# Nanobody mutants against a Eubacteriales RNA polymerase sigma factor

Target, an RNA polymerase sigma factor from Eubacteriales: MMECDLILQAQNGNTEAMNRLIIHYYPMVFAFFYRNTNQYHQSKDLTQEVFIKMVVAISKYRPQSKFKSWLFTIASNHLKNYYRSRSRHPEPAELEENIPASFDEAEEIAVRNDIRDALLELPREQKEVIILHYYQEFSFREIAEITGENESTLKARARYGLNKLRSKWGGS

Starting nanobody, numbered sequentially rather than by an antibody scheme: DVQLQESGGGLVQAGGSLRLSCAASGSILNFDTLGWWRQAPGKEREFVARITIIGITKLADSVKGRFTISIDSAENTLALQMNRLKPEDTAVYYCFASFLRQYWGQGTQVTVSS

Every structure and every effect on binding described here is a computational estimate, not a measurement.

## Contacts across the binder's loops

With I54T and F99Y, the predicted grip on the target is far looser than that of the starting design, which remains the template. In the template, binder I54 in CDR2 rests against target I115, Y134, Y135 and L165, and F99 in CDR3 against target F30, A31, Y34 and R35. The mutant cannot be placed reliably. Both changes bring a hydroxyl to largely nonpolar contacts, which may be costly, but their effects cannot be separated.

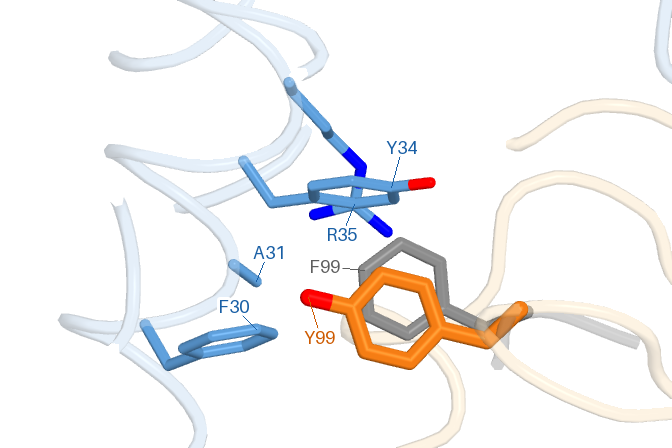
Binder F99Y near target F30, A31, Y34 and R35, with the old side chain gray, the new one orange and target residues blue. Dashes in these pictures mark polar contacts in a single prediction; the discussion ignores those that don't recur across predictions.

The D32V mutant is predicted to engage the target far less strongly than the template does. Binder D32 in CDR1 forms salt bridges with target R35 and R116, whereas valine yields no dependable model of the complex. This lone change suggests that the negative charge between the arginines anchors the loop. D32 stays.

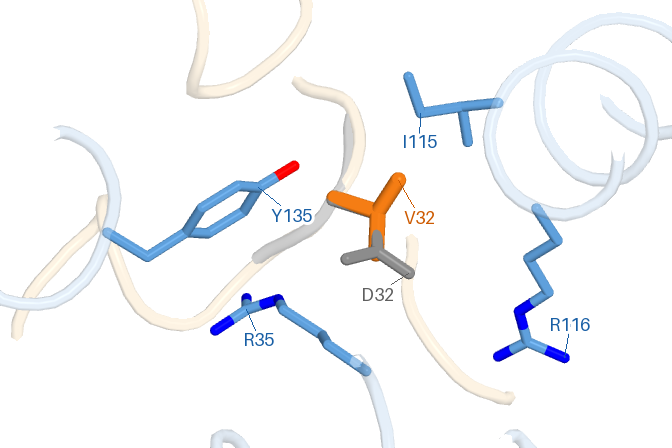
Binder D32V, laid onto the template's pose, beside target R35, I115, R116 and Y135.

Together, T33I, R50F and I56V have no appreciable effect on computed binding. In CDR1, isoleucine 33 keeps threonine's contact with target V111 and adds R112 and I115. In CDR2, position 50 retains target V111 but loses W169, while the shorter V56 retains W169 but loses L165 and R166. Gains and losses may cancel, and the template is unchanged.

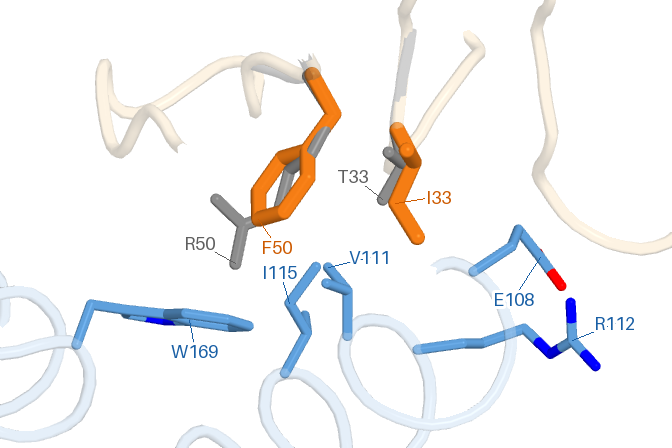
Binder T33I and R50F among target E108, V111, R112, I115 and W169.

A quick pass on N30Q, L100K and Q102L: the set seems to hurt predicted binding and is dropped. Binder Q30 preserves the backbone hydrogen bond to target R35. K100 still lies against target F30, Y34 and Y40 but loses P100. L102 meets target E108, giving up glutamine's packing and hydrogen bond with target F103. Either that loss or a charge among aromatic rings could be responsible.

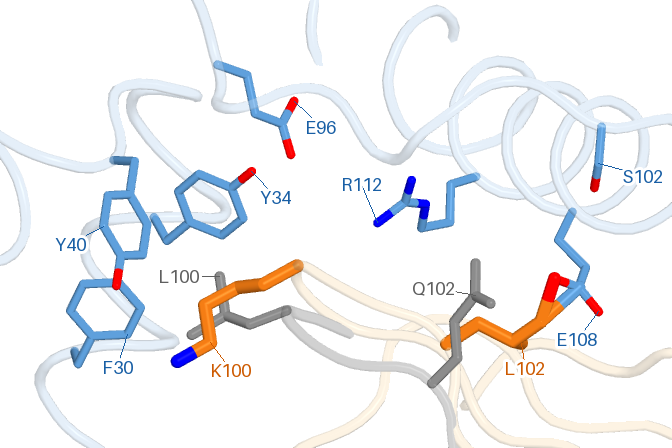
Binder L100K and Q102L with target residues including F30, Y34, Y40 and E108.

If F31M and L100I are introduced, binding is expected to stay about the same. Binder position 31 bonds to target R35 through the backbone with either side chain. I100 keeps target F30, Y34 and Y40 and trades P100 for F103, consistent with a conservative hydrophobic swap. Neither change is kept.

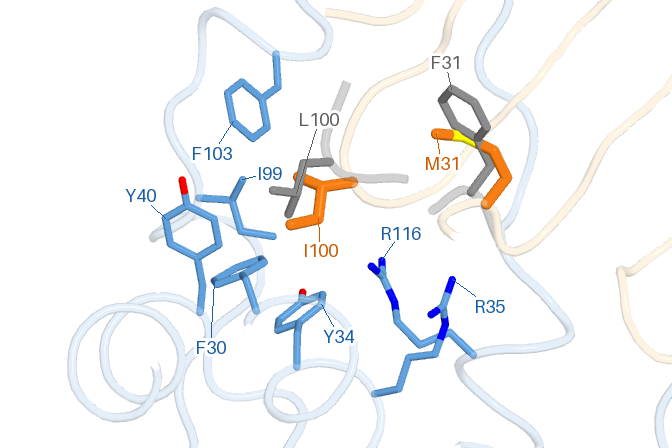
Binder L100I and F31M near target F30, Y34, R35, Y40 and F103.

With F99K and Q102Y, the modelled grip on the target is far looser than before. In the template, binder F99 lies against target F30, A31, Y34 and R35, and Q102 against target F103, but the mutant finds no reliable placement. Lysine beside target R35 may be repelled, though Q102Y could also contribute. Both changes are dropped.

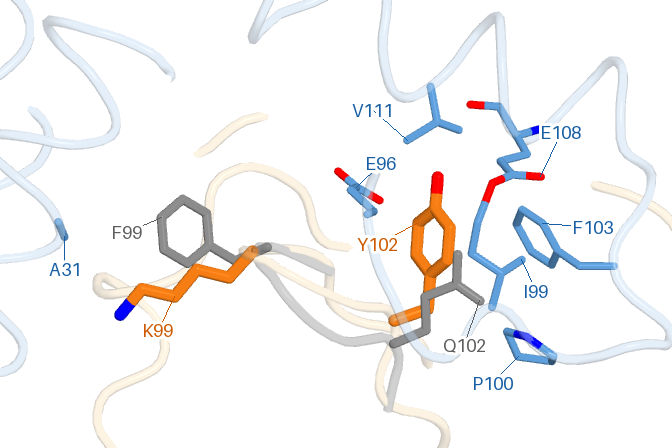
Binder Q102Y and F99K with target residues including A31, P100, F103 and E108.

## CDR1 and the helix bearing target R35

The N30R, K58Q mutant is predicted to engage the target about as strongly as the template does, so the template stands. Binder R30 keeps the backbone hydrogen bond to target R35 and adds no packing, while binder L29 and F31 lose their bonds to that arginine. Position 58 in CDR2 makes no lasting contact as either lysine or glutamine.

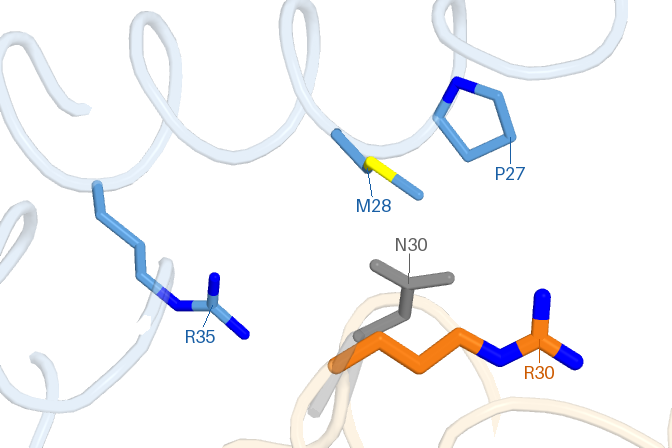
Binder N30R beside target P27, M28 and R35.

N30Y greatly improves predicted binding, and this mutant becomes the template. Tyrosine keeps the backbone hydrogen bond to target R35 and reaches target P27, which asparagine does not. Binder D32 gains a hydrogen bond to target Y135, although binder L29 and F31 lose their bonds to R35 and I54 leaves Y135. Aromatic rings pack well against proline, a plausible source of the gain.

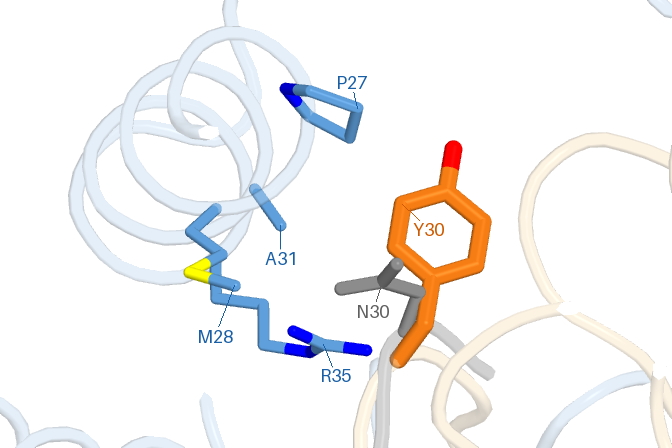
Binder N30Y beside target P27, M28, A31 and R35.

## CDR3 and the patch around target Y34

A quick pass on F99L: it seems to hurt computed binding badly. Binder F99 covers target A31, Y34 and R35, while leucine gives no trustworthy pose. Since leucine is also nonpolar, the site probably needs the size and flat face of the phenyl ring. F99 stays.

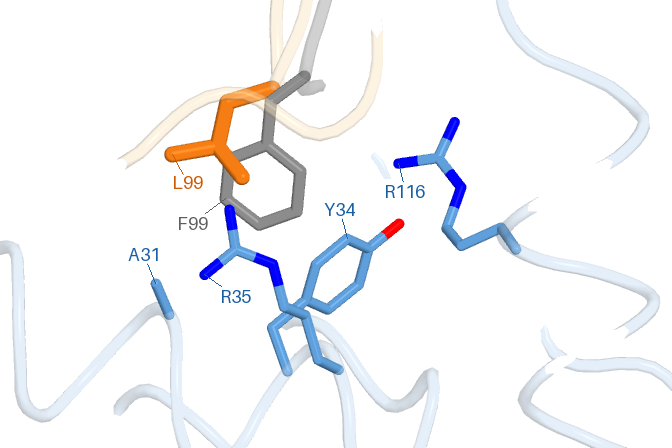
Binder F99L near target A31, Y34, R35 and R116.

If L100Y is introduced, binding is predicted to weaken. Tyrosine retains leucine's contacts with target Y34 and Y40 and adds target F30, but the binder shifts and its D32 loses the hydrogen bond to target Y135. The larger ring may fit only at a cost elsewhere, and leucine is retained.

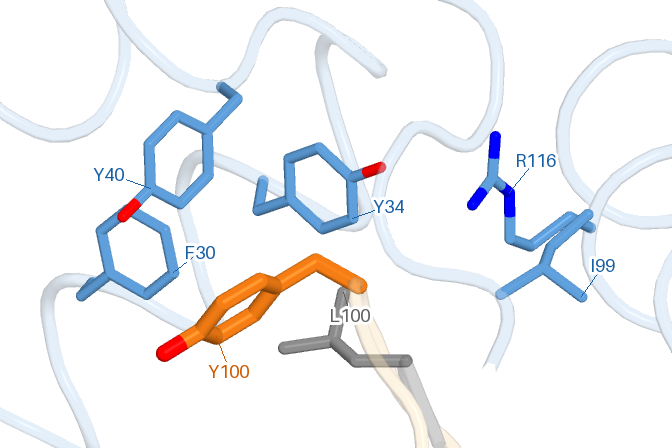
Binder L100Y among target F30, Y34, Y40, I99 and R116.

With S98N and L100I, the predicted grip is about as tight as before. Binder S98 only grazes target N113, whereas asparagine hydrogen-bonds to the backbone of target V111. I100 adds target F30 and P100 to Y34 and Y40. The extra contacts do not explain the flat result, and neither change is carried forward.

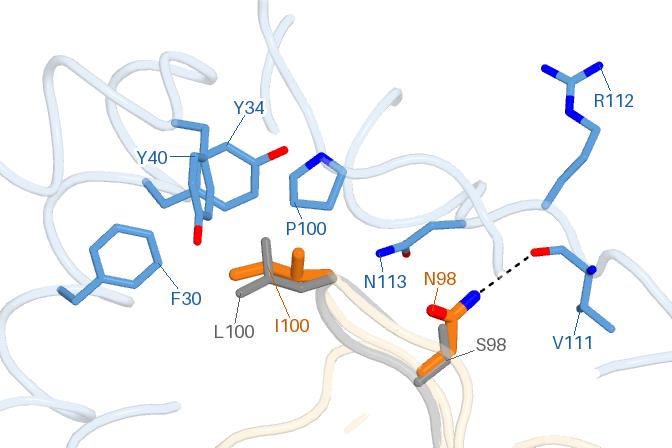
Binder L100I and S98N near target F30, Y34, Y40, P100, V111 and N113.

## Around target Y134 and W169, and the flanking contacts

The L29R, Q102R mutant is modelled to engage the target more strongly than the template does, and replaces it. Where binder L29 simply touches target E137, arginine adds a salt bridge to it, a hydrogen bond to the backbone of target Y134 and packing against Y135. Binder Q102 only brushes target A110 and V111, while R102 forms a salt bridge with target E107. Charge pairing likely helps, though neither change is tested alone.

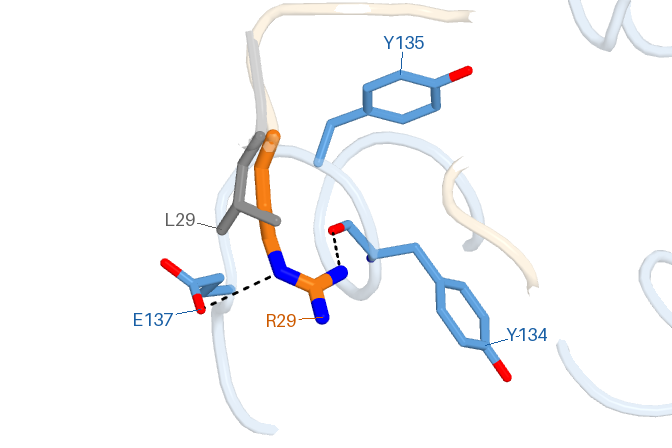
Binder L29R beside target Y134, Y135 and E137.

Together, Y30K, R50L and I56V sharply weaken predicted binding and are discarded. Binder K30 keeps the backbone bond to target R35 but loses P27. L50 settles against target V111 in place of arginine's glancing contacts with N113 and W169, and V56 loses target L165. The binder shifts, pulling its D32 and I54 off target I115. Losing the ring at position 30 is a plausible cause, but it is not isolated.

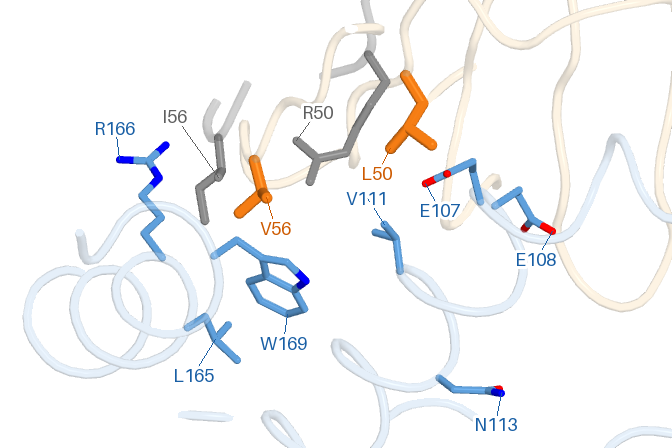
Binder I56V and R50L with target residues including V111, N113, L165, R166 and W169.

A quick pass on Y30F, I53P and I54V: the set seems to help predicted binding and becomes the template. Binder F30 keeps target P27 and R35 and adds A31. P53 holds isoleucine's contact with target Y135, while V54 keeps target Y134 and L162, gains Y135 and releases I115 and L165. Binder S27 gains a hydrogen bond to target E137 as R29 loses its salt bridge there, and D32 trades target Y135 for a salt bridge with R116. The loops may fit better overall, with no single change clearly responsible.

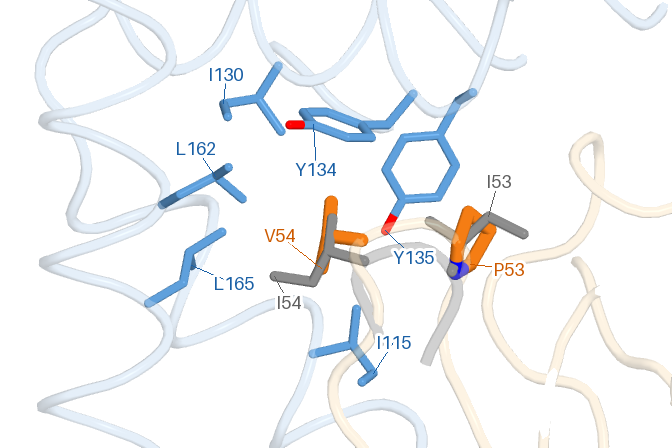
Binder I54V and I53P among target I115, I130, Y134, Y135, L162 and L165.

If T52S and I56L are introduced, computed binding stays about the same, and so the template is retained. Binder S52 keeps target I115 but loses W169, while L56 adds target R166 to L165 and W169. This part of CDR2 appears to tolerate these modest swaps.

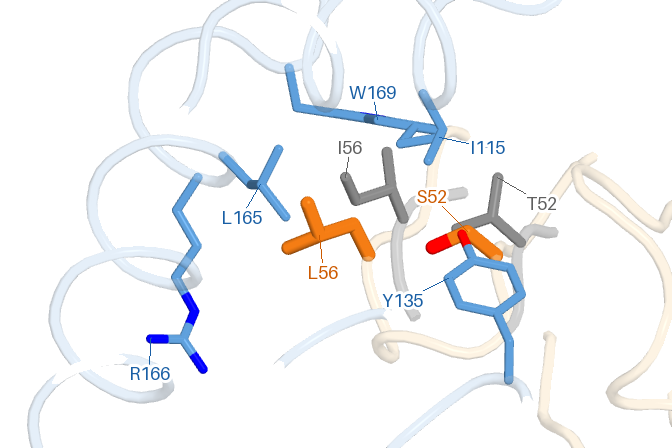
Binder I56L and T52S near target I115, Y135, L165, R166 and W169.

The predicted grip of the T33F, L100Y mutant is looser than before, and it is dropped. Binder T33 only skims target V111 and I115, whereas phenylalanine presses against V111, R112 and N113. Y100 adds target I99 to Y34 and Y40. The added contacts do not explain the loss, though it agrees with the result for L100Y alone.

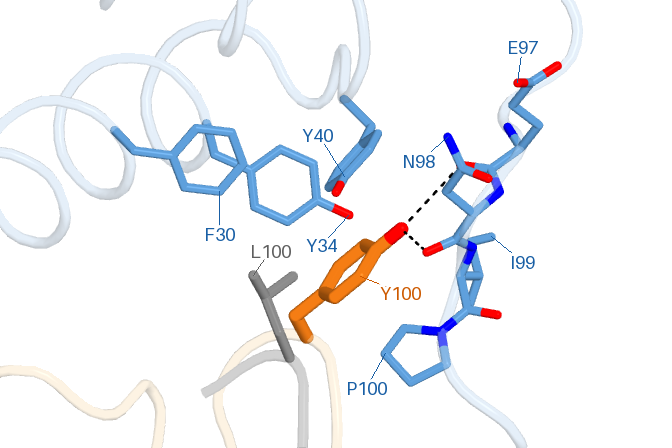
Binder L100Y with target residues including F30, Y34, Y40 and I99.

## The whole interface

The best design carries L29R, N30F, I53P, I54V and Q102R, and is predicted to bind far better than the start: DVQLQESGGGLVQAGGSLRLSCAASGSIRFFDTLGWWRQAPGKEREFVARITPVGITKLADSVKGRFTISIDSAENTLALQMNRLKPEDTAVYYCFASFLRRYWGQGTQVTVSS

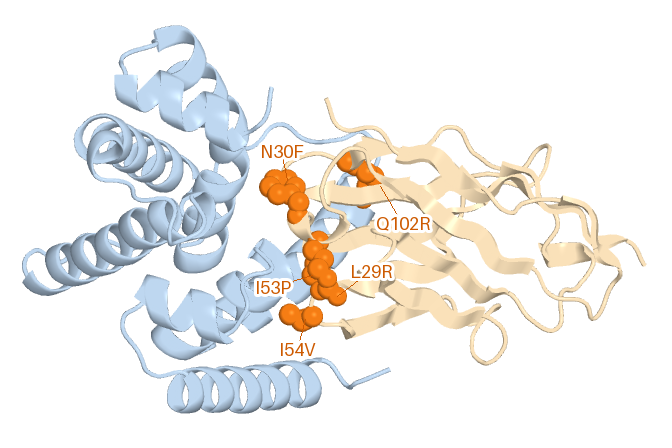
The final complex, with the target pale blue, the binder pale orange and side chains that differ from the start as orange spheres.

The predictions favor a binder with aspartate at 32 between target R35 and R116, phenylalanine at 99 against target A31, Y34 and R35, and an aromatic ring at 30 over target P27. Leucine or isoleucine at 100 suits target Y34 and Y40, and nonpolar side chains at 53, 54 and 56 suit the surface formed by target Y134, Y135, L162, L165 and W169. Arginines at 29 and 102, near target glutamates, are favored as a pair.

The predictions disfavor valine at 32, leucine at 99 and tyrosine at 100, as well as the combinations that put lysine at 30, 99 or 100. Extra contacts alone do not ensure better predicted binding.